# A minibinder interface with a RidA family protein

The target was a RidA family protein from Alphaproteobacteria.

Target sequence: MPDDERVKALFTEWGFSDAVVTGDTVYLSGVVAALRPGETDLKLAYTRAMDRLGIILGRAGVTWDDVVEMTTYHTDIPGQMPTFKEVKHLYVKAPFPAWTAIGITRLVPDNGITEIKLVAKLPKKKDGSGTP

Starting binder sequence: SETYIRFINESMEDLRKLMRKAKRKGDYDFYEEAKKLYKYLKYIKENGAFDYLMDILQDVAELMEKVRKAENQ

None of these binders was made or assayed, so all structures and binding outcomes are predictions.

## The target-facing side of binder helix 3

The first trial changed the binder by D59V, and the modelled interaction became much weaker. D59 had formed salt bridges with target R36 and R52, whereas the valine variant could not be placed reliably on the target. These arginines probably need a polar partner, and a valine side chain offers them neither charge nor hydrogen bonds.

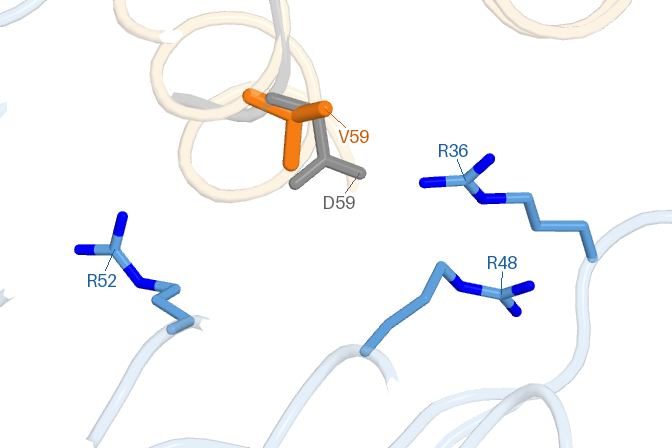
D59V beside target R36, R48 and R52, with the old side chain in gray, the new one in orange and target residues in blue. Dashes in these pictures mark polar contacts in a single prediction; only those that persist from model to model count as bonds in the text.

L57F made no appreciable difference to the prediction, so the starting design was kept. Leucine had rested against target L10, and phenylalanine reached target R6 as well. However, binder F7 lost target L10 and binder Q58 lost target F11, suggesting that the larger ring merely redistributed the packing.

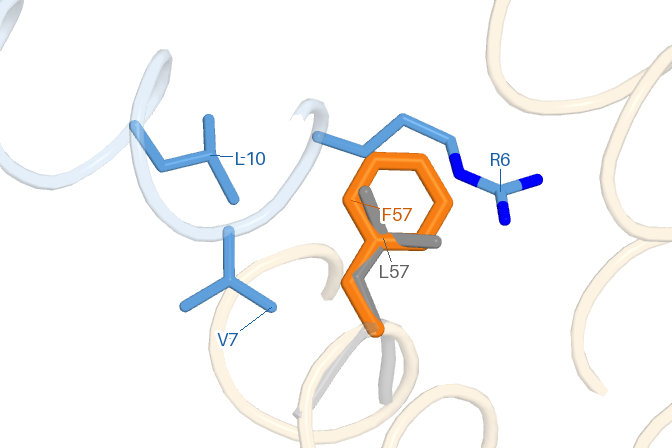
L57F with target R6, V7 and L10.

L53W was computed to be unfavorable. Leucine had only grazed target L10, while tryptophan lay against target L10, W14 and F16. Contacts along binder helix 1 shifted too, with T3 replacing Y4 as the partner of target E13. The bulky indole may have gained its hydrophobic contacts by disturbing that helix.

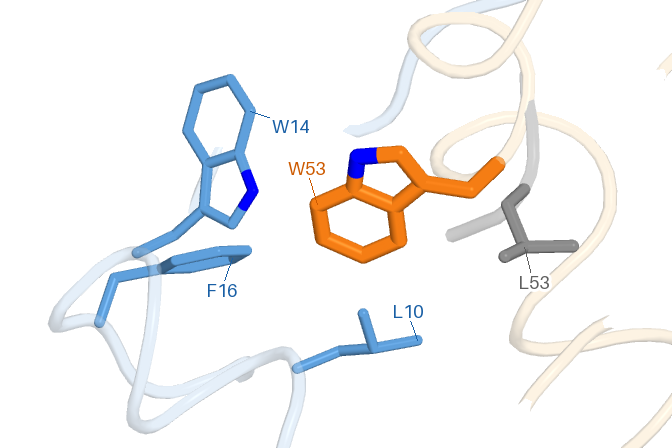
L53W with target L10, W14 and F16.

With Q58G, the modelled interaction stayed about as strong, and the change was not adopted. Glutamine had contacted target V7, F11 and R52, but glycine only brushed R52. Either the side chain contributed little overall, or new contacts elsewhere, such as a hydrogen bond from binder Y4 to target W14, made up for it.

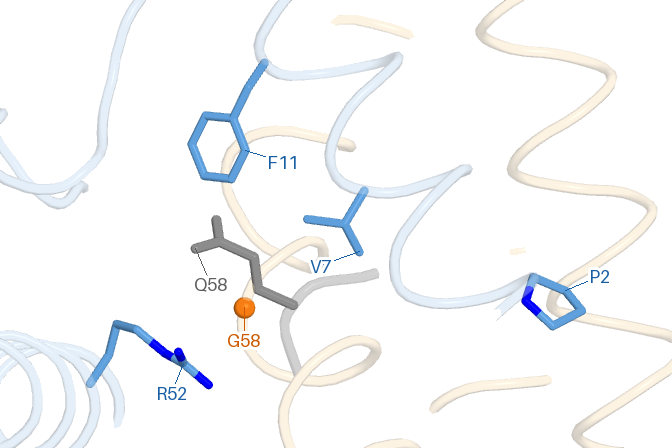
Q58G with target P2, V7, F11 and R52.

Q58D, at the same position, weakened the modelled interaction. Aspartate formed a salt bridge with target R52 and gave up the contacts with target V7 and F11. Glycine had lost those without a net penalty, so the cost may have come from holding a charge near a hydrophobic surface.

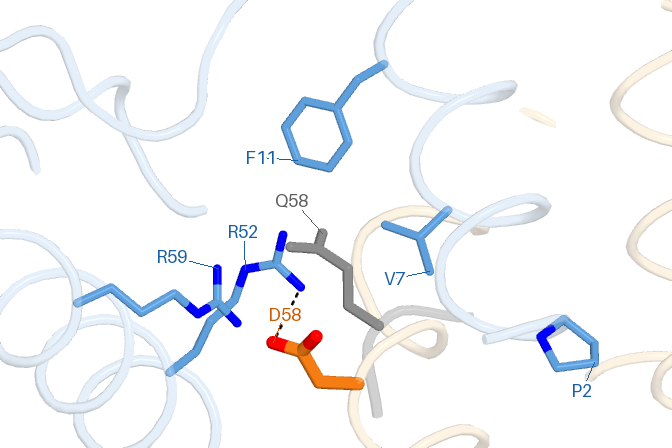
Q58D with target V7, F11, R52 and R59.

After A61R, the modelled interface deteriorated. The small alanine had fitted against target D4, while the long arginine brought its positive charge close to target R59. Repulsion was a likely cause, a reminder that a long side chain can meet different neighbors from the residue it replaces.

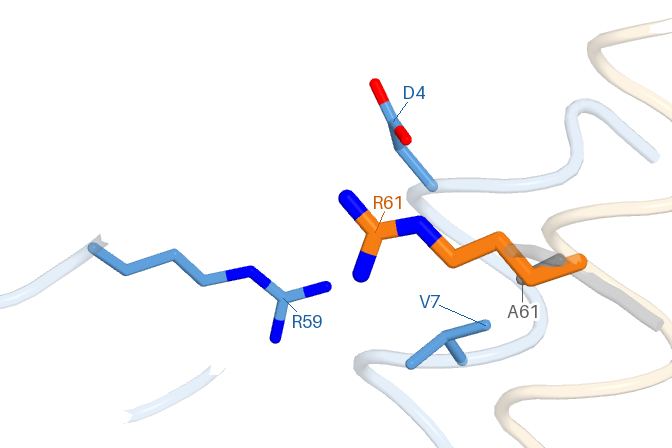
A61R with target D4, V7 and R59.

## Binder helix 1 and the target's arginines

S11T strengthened the modelled interaction and gave the new best design so far. Serine and threonine both hydrogen-bonded to target R6, so the contacts did not explain the gain. Threonine's extra methyl group may have helped hold the hydroxyl in position.

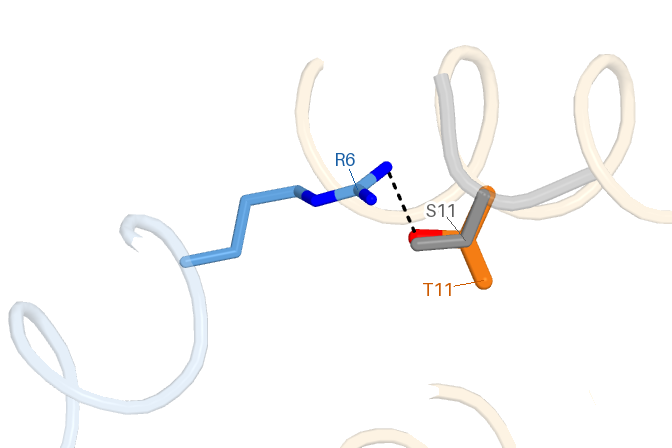
S11T with target R6.

Adding F7Y, D59L and E62K to the S11T design was computed to be strongly unfavorable. Binder F7 had touched target R6 and A9, D59 had paired with target R36 and R52, and E62 had lain against target I55. The variant had no dependable binding geometry. A hydrophobic residue at binder position 59 recalled D59V, but the effects of the three changes could not be separated.

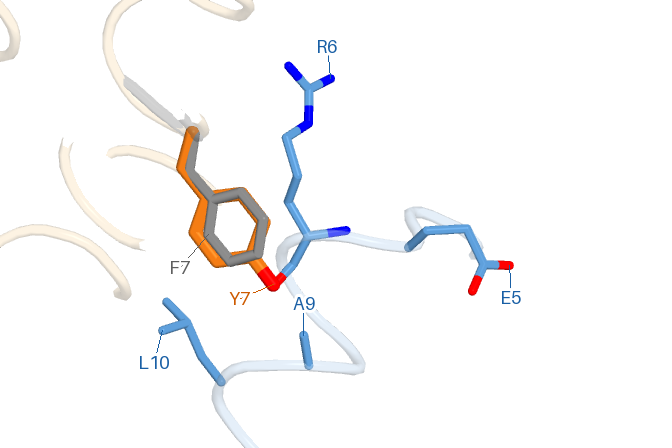
F7Y with target E5, R6, A9 and L10, the variant superimposed on the earlier design's pose.

## The target loops around R36 and D110

Y40E, in binder helix 2, made the modelled interaction far weaker. Tyrosine had leaned on target R36 and P37 and hydrogen-bonded to target N111. Glutamate kept only R36, now with a salt bridge, while binder D55 lost its own bridge to that arginine. The new acid may have competed for a partner that was already engaged. The hydrogen bond from binder Y52 to target D110 also disappeared.

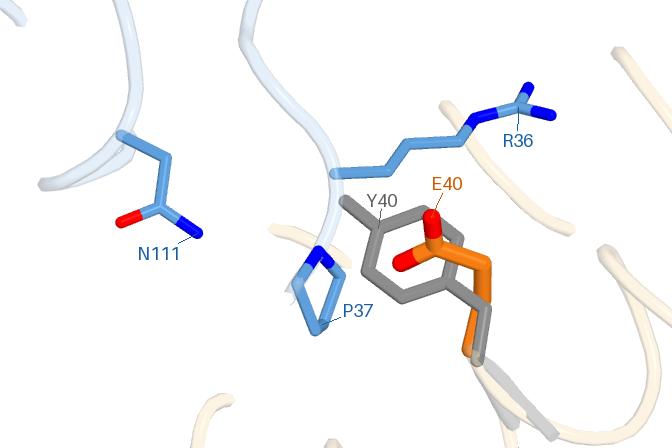
Y40E with target R36, P37 and N111.

The next trial combined F7L, Y52M and D59S, and the modelled interface improved. All three joined S11T in the best design so far. Binder L7 stayed against target R6 and exchanged target A9 for L10. Binder M52 settled against target P37, whereas the tyrosine had contacted target P109, D110 and N111. Binder S59 held target R36 and R52 through hydrogen bonds in place of salt bridges.

Elsewhere, binder E10 gained a salt bridge with target R6, and binder D51 a hydrogen bond to the backbone of target D110. No single change could be credited, but in this combination binder position 59 did not need a negative charge.

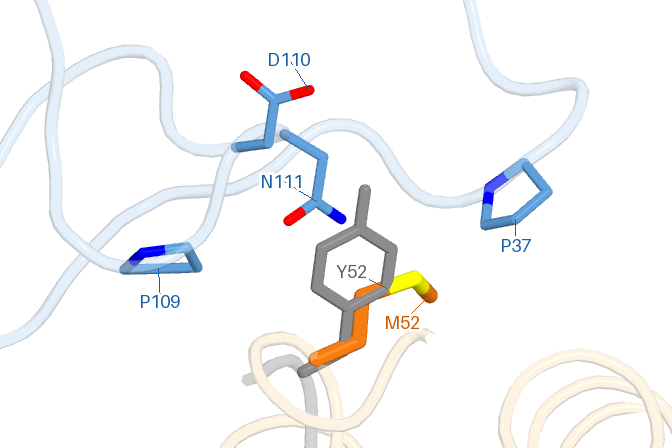
Y52M with target P37, P109, D110 and N111.

## The middle and far end of binder helix 3

M64R caused a sharp deterioration of the modelled interface. Methionine had rested against target D3, and with arginine no reliable complex was predicted. A nearby acid might seem to suit arginine, so the old contact left this result unexplained. Methionine's flexible, nonpolar chain may simply have fitted the space better.

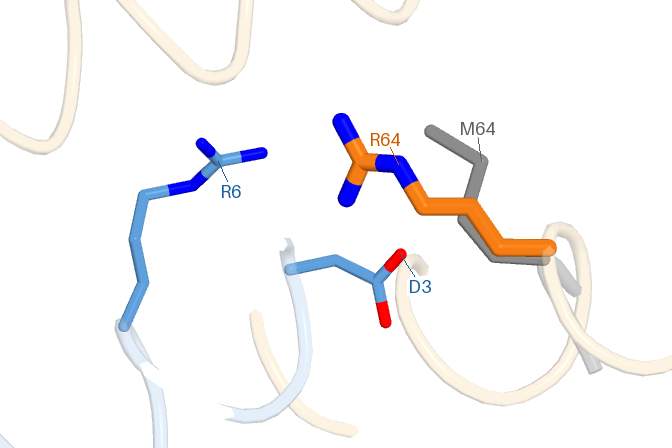
M64R with target D3 and R6, the variant superimposed on the earlier design's pose.

R68Y was computed to be roughly neutral and was not carried forward. Arginine had made a salt bridge with target D3, while tyrosine found no lasting partner on the target. That bridge, near the end of the helix, apparently added little, as is common for ion pairs exposed to water.

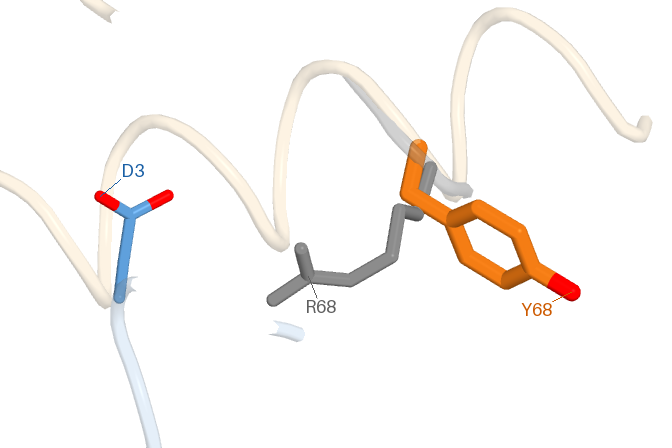
R68Y with target D3.

With S59L, the modelled interaction grew much weaker. Serine had hydrogen-bonded to target R36 and R52, and the leucine variant had no well-defined placement. Together with D59V, this suggested that the arginines accept a small polar residue, charged or not, but are poorly served by a branched hydrocarbon.

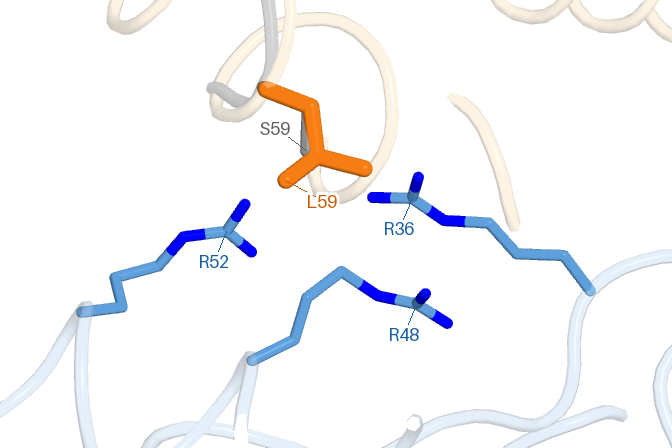
S59L with target R36, R48 and R52, the variant superimposed on the earlier design's pose.

## The target surfaces around L10 and P37

Y4H, D14S and Y43I together were computed to be highly unfavorable. Binder Y4 had covered target L10 and E13, D14 had formed a salt bridge with target R6, and Y43 had sat against target P37. The variant's position on the target was uncertain. Altering several separate attachment points may have been too much, though any one change could have been responsible.

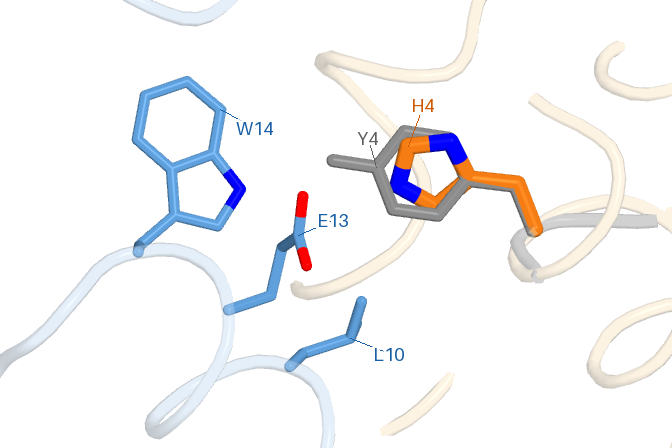
Y4H with target L10, E13 and W14, the variant superimposed on the earlier design's pose.

Under Y4R, R6V and I56E, the modelled interface deteriorated greatly. Binder Y4 had contacted target L10 and E13, and binder I56 had lain along target R36, while the binder's own R6 had no consistent target partner. No trustworthy arrangement emerged for the variant. Turning packing residues into charged ones was a plausible cause, but the trial isolated none of the changes.

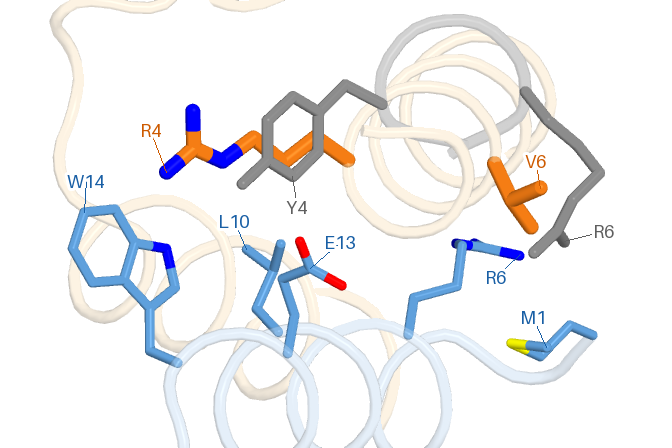
Binder Y4R and R6V with target M1, R6, L10, E13 and W14, the variant superimposed on the earlier design's pose.

Y43F left the modelled interaction far weaker. Both rings lay against target P37, and the contacts gave no reason for so large an effect. The only chemical difference was tyrosine's hydroxyl, which may have mattered for solvation or for the binder's own structure.

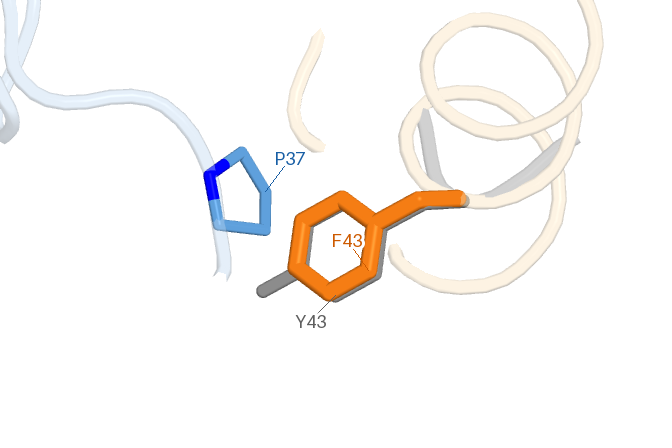
Y43F with target P37.

Y40N was computed to be favorable and was kept. Tyrosine had touched target R36 and P37 in the best design so far, and asparagine touched only R36, so the contacts alone did not account for the gain. A small neutral amide may sit beside that arginine without drawing it away from binder D55, as glutamate might have done in an earlier background.

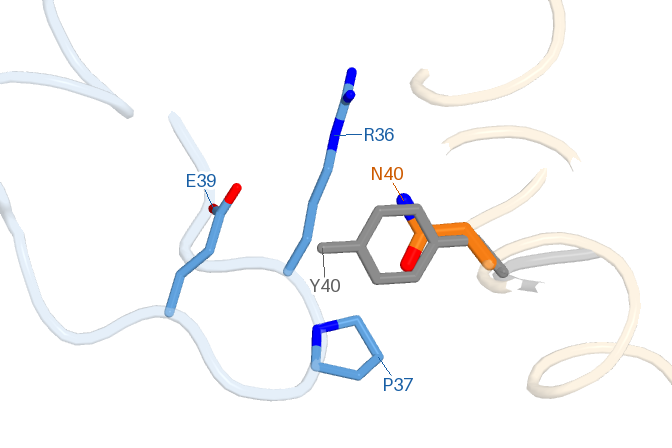
Y40N with target R36, P37 and E39.

## The whole interface

The best design overall carried F7L, S11T, Y40N, Y52M and D59S. Its modelled interaction was much stronger than that of the starting design, and its interface was predicted with confidence.

Final binder sequence: SETYIRLINETMEDLRKLMRKAKRKGDYDFYEEAKKLYKNLKYIKENGAFDMLMDILQSVAELMEKVRKAENQ

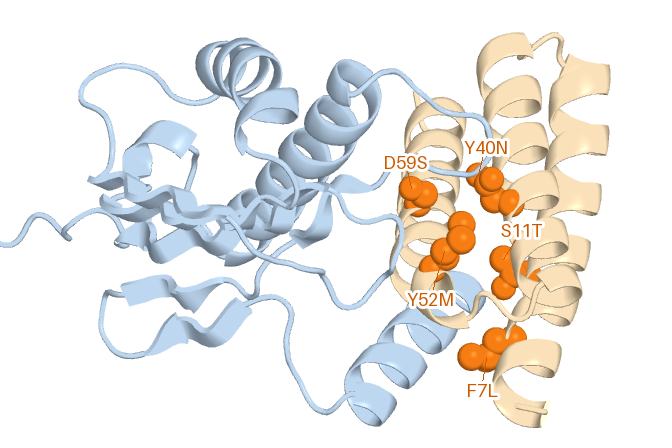
The final complex, with the target in pale blue, the binder in pale orange and the side chains that differ from the start as orange spheres.

Around the target's arginines, the predictions favored polar partners. Binder D55 and S59 engaged target R36 and R52, with binder E62 also bridging to R52. Binder position 59 appeared to need a small hydrogen-bonding side chain, and position 40 did best with neutral asparagine. Target R6 was held by binder E10, D14 and T11, where threonine was preferred to serine.

Nonpolar side chains carried much of the remaining interface. Binder Y4, L53, M54 and L57 gathered around target L10, with M54 also reaching target F11 and F16, and larger aromatics at binder positions 53 and 57 brought no predicted benefit. Target P37 was met by binder M52 and Y43, where tyrosine was strongly favored over phenylalanine. Binder L7, M52 and S59 were supported only as a set, while positions 58 and 68 each tolerated an uncharged replacement.

In the binder, the predictions favored avoiding valine or leucine at 59, tryptophan at 53, acids at 40 and 58, and arginine in place of A61 or M64. On this target, a new salt bridge or a broader contact was not enough by itself to strengthen the modelled interaction.